# Fitting a Helical Minibinder to a Putative Gamma-Glutamylcyclotransferase

A protein surface that mixes aromatic rings with charged side chains poses a chemical dilemma. The rings offer nonpolar area for a partner to cover, but covering them can also strip water from the neighboring charges, which then need compensation. The site considered here, on a putative gamma-glutamylcyclotransferase from Carboxydothermus, presented such a mixture: tryptophan, tyrosine and phenylalanine lay among lysine, aspartate and glutamate.

Target sequence: MKVFVYGTLMQNQKANFLLSRQKFLGPGEIYGFSLFKVSNWYPGVVRREGDRVKGEIYELVYEPEKTLARLDDYEGEGSLYQRILTKAIDLMDEEHEVFVYVYNGTVDEEKYIPYDQQPWQG

Starting binder, 76 residues long: SKEEELRELLKDLKELAKNATIENFDFAEAKRLLSIAFIVLGGSKEGIEEFRERMKKEMSGSEYRLIAPVFYSMLQ

All structures were computed, and whether a mutation strengthened or weakened binding was likewise a prediction, never checked by experiment.

In the starting model, helix 1 of the binder lay against the target's Trp41, with binder Asp12 hydrogen-bonded to that residue and to the adjacent Asn40. Helix 2 stretched from the target's Leu80, past Tyr74, to Lys14 and Phe17, and along the way binder Lys31 formed a salt bridge with target Asp73. A script chose the mutations. Each mutant was made from the best design so far, the incumbent, and compared with it.

## 1. Lys11→Arg

Lys11, on the binder's first helix, had no lasting contact with the target. With arginine in its place the design ranked worse, and the starting sequence remained the incumbent. The mutant could not be placed on the target with confidence, so there were no reliable contacts to explain the result.

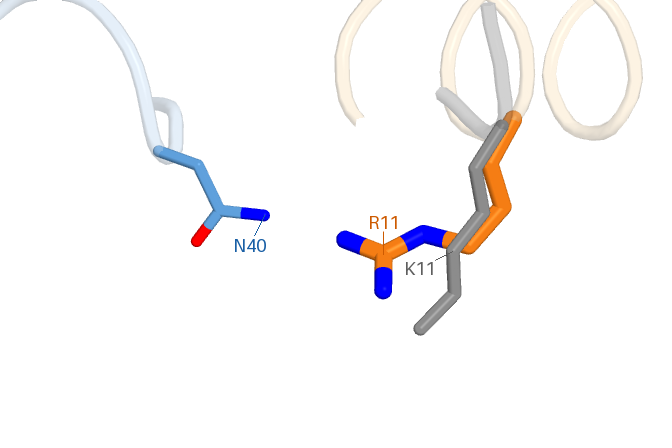
Lys11→Arg is shown with target Asn40; in the close-ups, the old side chain is gray, the new one orange and the target's residues blue. The close-ups each come from a single predicted structure, whose polar contacts are dashed; the text goes by what most predictions agree on, which may be fewer bonds.

## 2. Arg32→Lys

Arg32 of binder helix 2 was hydrogen-bonded to the target's Thr8 and Tyr74, lay against Tyr42, Tyr74 and Leu80, and formed a salt bridge with Glu75. The lysine mutant was expected to be a much stronger binder, and it became the incumbent.

Lys32 kept the salt bridge and the same packing partners but gave up the hydrogen bonds. One possible reading is that a slim, flexible lysine delivered the positive charge among these bulky neighbors more comfortably than arginine's broad guanidinium group. An interfacial hydrogen bond replaces a bond to water, so its presence alone does not guarantee a net benefit.

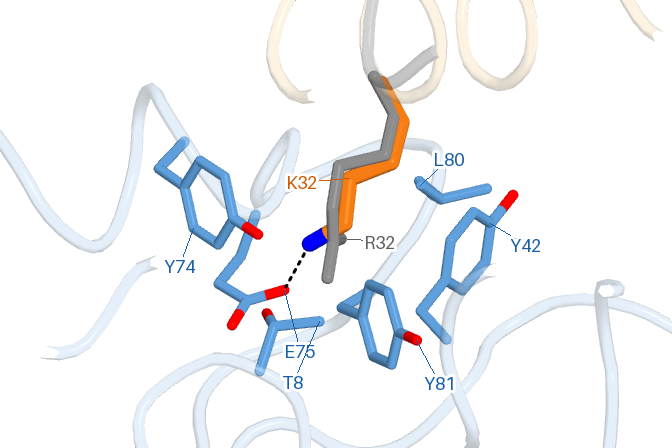
Arg32→Lys is shown among target residues Thr8, Tyr42, Tyr74, Glu75, Leu80 and Tyr81.

## 3. Leu9→Ala

On helix 1, binder Leu9 rested against the target's Trp41. Trimming it to alanine was predicted to destabilize the complex greatly, and the mutation was discarded. No trustworthy bound arrangement emerged. A methyl group probably could not cover the tryptophan as leucine had, although that inference rested on the incumbent's structure alone.

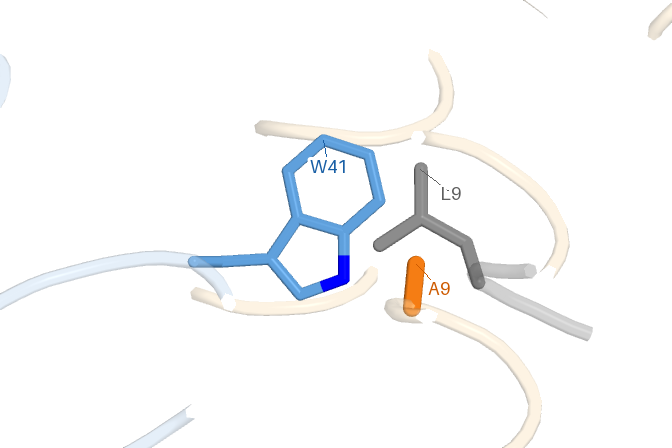
Leu9→Ala is shown beside target Trp41.

## 4. Val40→Glu

Glutamate replaced Val40 of binder helix 2, which leaned on the target's Lys14. The modelled interface deteriorated sharply, so valine stayed.

Glu40 still touched Lys14 and even formed a salt bridge with it. Lysine, however, has a long hydrocarbon stem as well as a charged tip, and valine may have been a good match for the stem. The new ion pair plausibly failed to repay the cost of partly dehydrating a carboxylate.

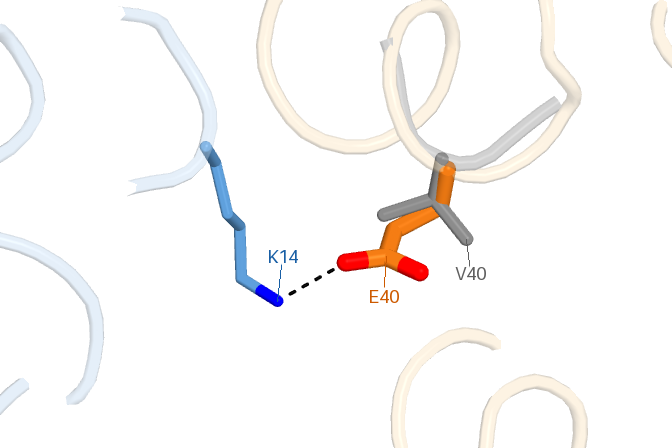
Val40→Glu is drawn with target Lys14.

## 5. Leu33→Arg

Binder Leu33 reached from helix 2 to the target's Trp41. An arginine here ranked far worse than the incumbent and was not kept.

Arg33 left the tryptophan for target Tyr42, which it both lay against and hydrogen-bonded. Binder Glu29 gained hydrogen bonds to the target's Tyr42 and Tyr103, plus contact with Leu80. Meanwhile, binder Glu5 came away from target Trp41, and binder Asp12 lost its hydrogen bond to target Asn40. The new polar interactions apparently made a poor exchange for the disrupted packing around the tryptophan.

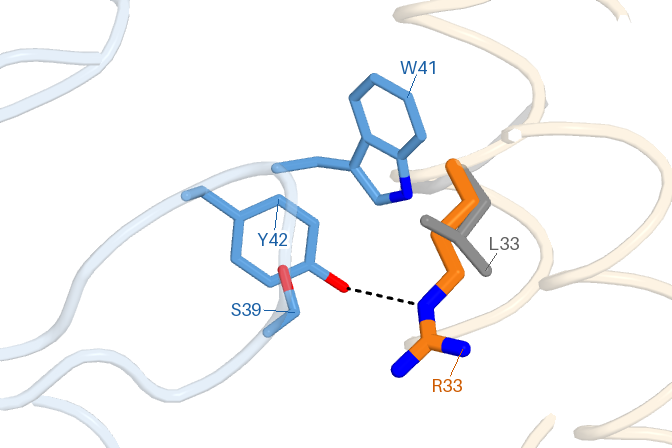
Leu33→Arg appears with target Ser39, Trp41 and Tyr42.

## 6. Glu5→Arg

Early in helix 1, binder Glu5 formed a salt bridge with target Lys14 and also touched Trp41. Reversing its charge with arginine was predicted to be very harmful, and the incumbent stood. The mutant's position on the target was too uncertain to interpret. Loss of the attraction to Lys14 was a reasonable suspect, perhaps compounded by repulsion between positive side chains.

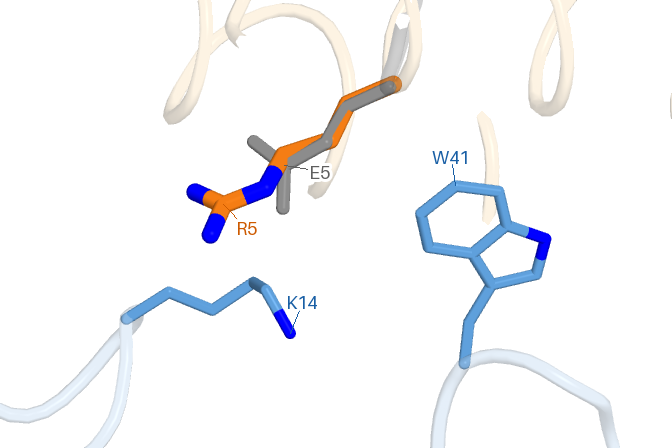
Glu5→Arg is shown with target Lys14 and Trp41.

## 7. Leu9→Phe

This mutant put an aromatic ring in place of binder Leu9, the helix 1 neighbor of target Trp41. It was expected to be a much weaker binder and was set aside.

Phe9 still met Trp41, and binder Lys32 picked up a contact with target Tyr81, but binder Ile36 lost its own contact with the tryptophan. The larger, rigid ring may have disturbed the way several side chains shared that surface. Being nonpolar was evidently not enough without a matching shape.

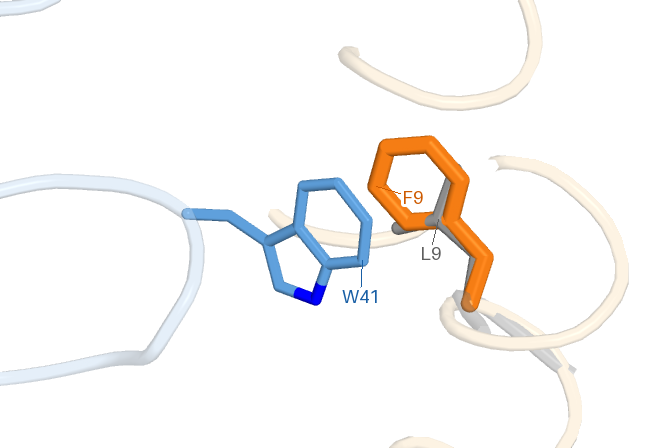
Leu9→Phe is drawn next to target Trp41.

## 8. Glu5→Leu

Leucine was substituted for binder Glu5, whose partners on the target were Lys14 and Trp41. The change was predicted to destabilize the complex severely, so glutamate was retained.

Leu5 stayed against Trp41 but could form no salt bridge, and binder Ile36 lost touch with target Lys14. Together with the arginine mutant, this suggested that the negative charge mattered at position 5, possibly because it held Lys14 where helix 2 could pack against it.

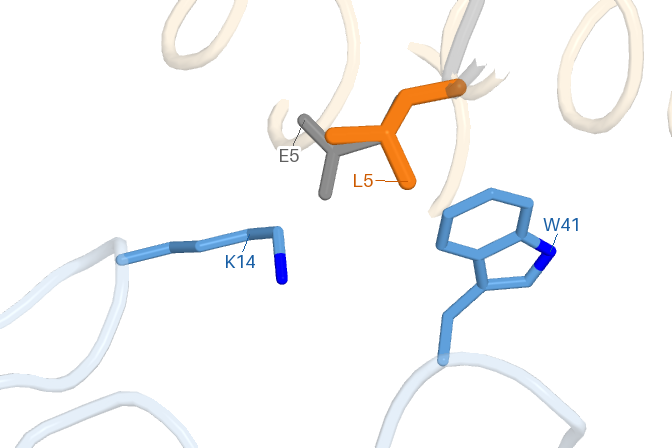
Glu5→Leu appears alongside target Lys14 and Trp41.

## 9. Leu9→Val

Binder Leu9, in contact with target Trp41, was shortened to valine. The mutant ranked far worse, leaving the incumbent in place.

Val9 still reached Trp41, but binder Val40 no longer met target Lys14. Valine branches close to the backbone and favors helices less than leucine does, which may have altered how the binder sat. Since alanine, phenylalanine and valine all fared badly, the simplest shared explanation was a need for leucine's particular size and shape.

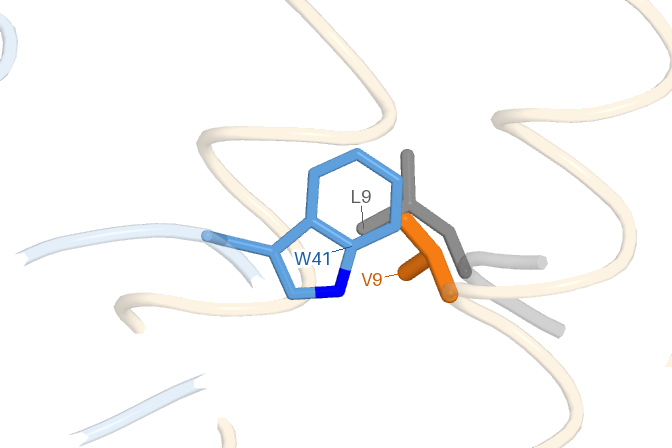
Leu9→Val is shown with target Trp41.

## 10. Asn19→Gly

Asn19 lay in a binder loop and made no persistent contact with the target. Replacing it with glycine was predicted to be harmless but offered no advantage, so asparagine remained. Gly19 also stayed out of the interface, and any extra backbone flexibility seemed to matter little there.

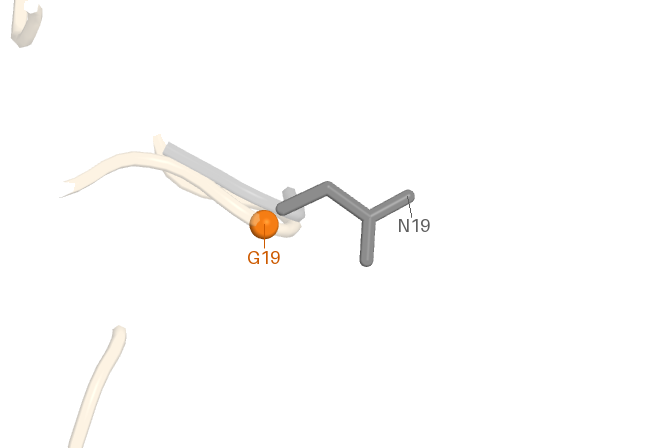
Asn19→Gly is shown alone, with no target residue near enough to draw.

## 11. Glu29→Pro

Glu29, near the beginning of binder helix 2, only grazed the target's Tyr42 and Leu80. When proline took its place, the modelled interface improved. This mutant, carrying both Lys32 and Pro29, became the incumbent.

Pro29 settled against Leu80, and its compact nonpolar ring probably suited that leucine better than a carboxylate had. Proline usually disrupts the middle of a helix because it lacks a backbone amide hydrogen. It is often accepted in the first turn, where that hydrogen is not needed for helical bonding.

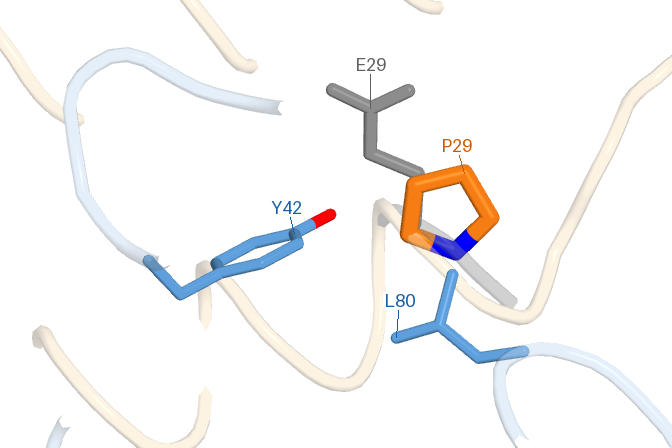
Glu29→Pro is drawn with target Tyr42 and Leu80.

## 12. Lys11→Arg

Binder Lys11, still without a regular partner on the target, was changed to arginine again, now in the design containing Pro29 and Lys32. The mutant ranked about level with the incumbent and was not adopted.

Arg11 made no lasting contact either. The contacts did not explain why this mutation had ranked worse in the starting design, but the difference was a reminder that an outcome belongs to the sequence in which it was tested.

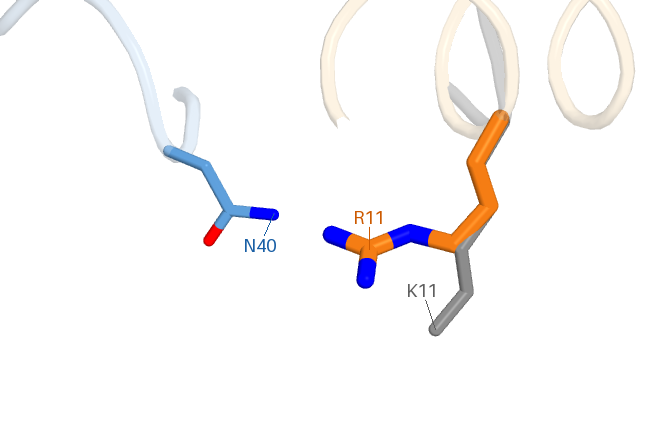
Lys11→Arg appears with target Asn40.

## 13. Phe27→Tyr

Phe27 belonged to binder helix 2 but did not consistently touch the target. Adding a hydroxyl group to make tyrosine left the modelled interface essentially unchanged, and phenylalanine was kept. Tyr27 found no steady target partner, so the hydroxyl presumably had nothing to contribute across the interface.

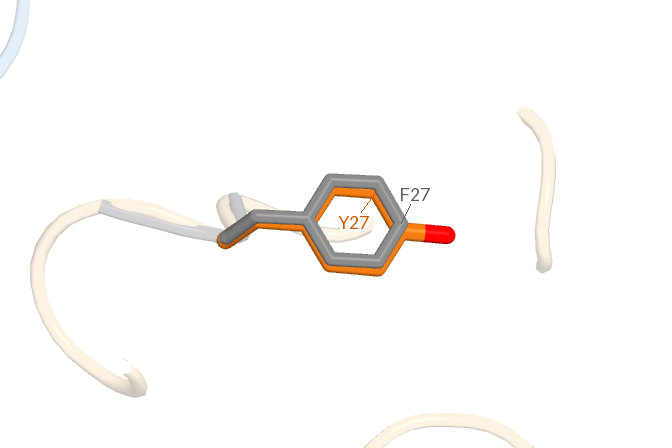
Phe27→Tyr is shown without target residues, none being close enough to include.

## 14. Arg54→Lys

On the binder's third helix, Arg54 had no sustained contact with the target. The lysine mutant was expected to be neither a stronger nor a weaker binder, and the incumbent carried on. Lys54 was equally uninvolved. The same exchange had mattered greatly at binder position 32, most likely because that side chain sat within the interface.

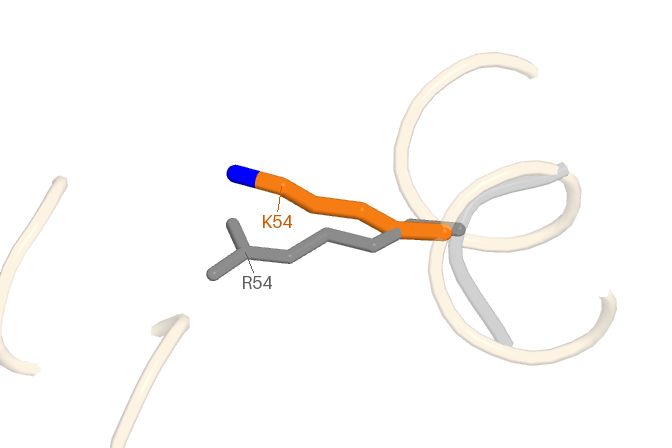
Arg54→Lys is shown, with no target residue within drawing distance.

## 15. Ala28→Leu

The methyl group of binder Ala28, on helix 2, touched the target's Leu80. Enlarging it to leucine was predicted to be strongly harmful, and the mutation was dropped.

Leu28 contacted target Ser79 instead of Leu80, while binder Lys32 exchanged its packing against target Tyr74 for Tyr81. There may have been too little room for leucine, so that accommodating it shifted a neighboring part of the interface.

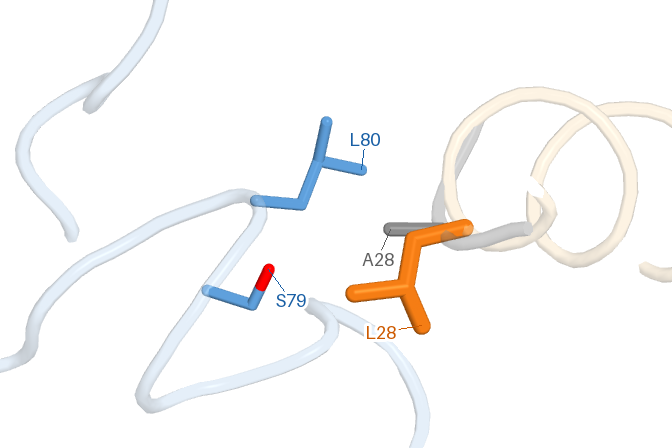
Ala28→Leu is drawn beside target Ser79 and Leu80.

## 16. Ile39→Met

Ile39 of binder helix 2 covered a patch formed by the target's Lys14, Ala15 and Phe17. With methionine there, the design was expected to be a weaker binder, so isoleucine stayed.

Met39 kept those partners and also reached target Tyr74, so lost contacts could not account for the result. Methionine has more rotatable bonds than isoleucine, and fixing it in place may have cost more than the added contact returned.

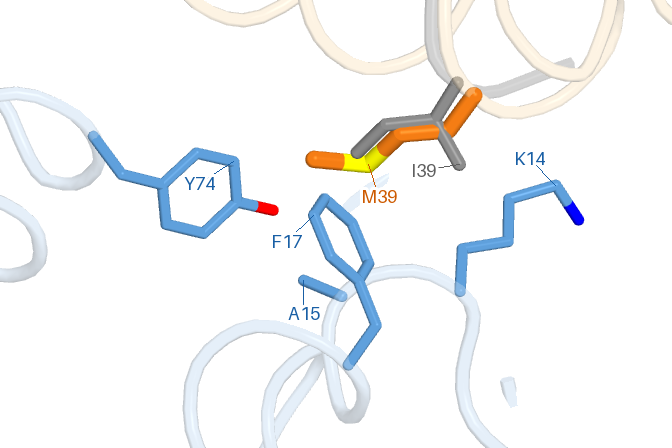
Ile39→Met is shown among target Lys14, Ala15, Phe17 and Tyr74.

## 17. Glu8→Gln

Binder Glu8, on helix 1, lay alongside target Trp41. Its neutral counterpart, glutamine, was predicted to be harmless, though not helpful enough to displace the incumbent. Gln8 preserved the contact, which suggested that this position supplied packing surface and that its charge counted for little.

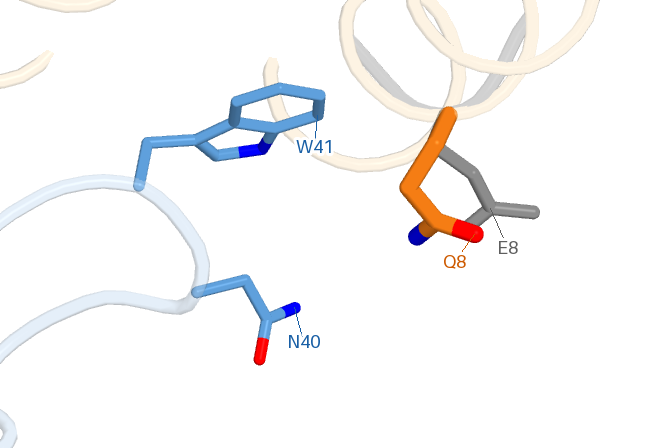
Glu8→Gln appears with target Asn40 and Trp41.

## 18. Pro29→Asn

Asparagine replaced binder Pro29, which sat against target Leu80 early in helix 2. The modelled interface deteriorated, and proline was retained.

Asn29 formed a hydrogen bond to target Tyr42 but gave up the packing against Leu80. Both polar residues seen here, glutamate and asparagine, ranked below proline, consistent with a benefit from its nonpolar contact, its rigid backbone, or both.

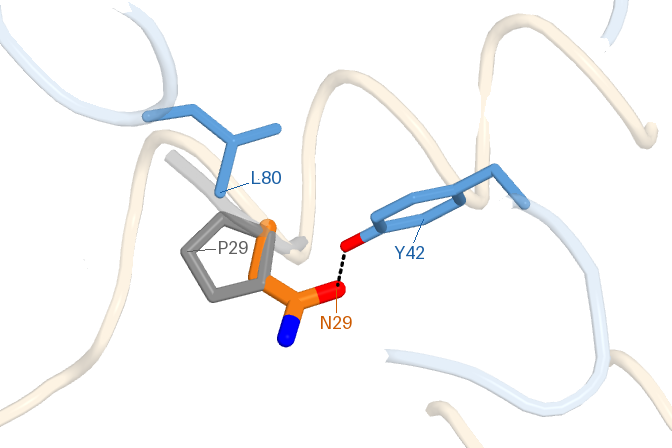
Pro29→Asn is drawn with target Tyr42 and Leu80.

## The best design

The best design was mutant 11, which carried Arg32→Lys and Glu29→Pro. It ranked far better than the starting binder, and its interface was predicted with confidence.

Final sequence: SKEEELRELLKDLKELAKNATIENFDFAPAKKLLSIAFIVLGGSKEGIEEFRERMKKEMSGSEYRLIAPVFYSMLQ

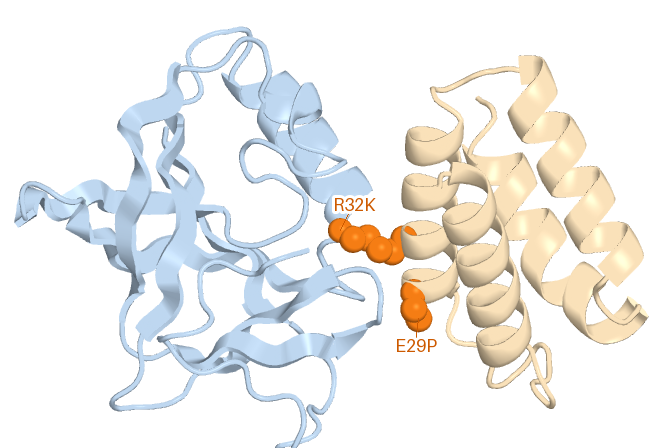
The whole final complex is shown with the target in pale blue, the binder in pale orange and the side chains that differ from the start as orange spheres.

## What this target wants from a binder

The predictions favored a closely fitted cover for the target's Trp41, built from binder Leu9, Leu33 and Ile36 and edged by Glu5 and Glu8. Leucine was preferred at position 9 over both smaller and larger nonpolar residues, and at position 33 over arginine, whereas position 8 accepted glutamate or glutamine. Around target Lys14, the favored arrangement was a negative charge from binder position 5 and branched nonpolar side chains at positions 39 and 40.

Near target Leu80, the models preferred compact binder residues, alanine at 28 and proline at 29. At position 32 they strongly preferred lysine to arginine for lying against the target's Tyr42 and Tyr74 while pairing with Glu75. Binder Asp12, Lys31, Ser35 and Ile36 also made contacts in the final model, but they were never mutated, so their preferences remained unknown.

Changes outside the interface, at binder positions 11, 19, 27 and 54, brought no predicted gain. Within it, the predictions argued against adding bulk at 28, placing methionine at 39, removing the charge at 5 or introducing one at 33 or 40. Above all, they favored preserving well-fitted nonpolar packing, even when a replacement offered a new hydrogen bond or salt bridge.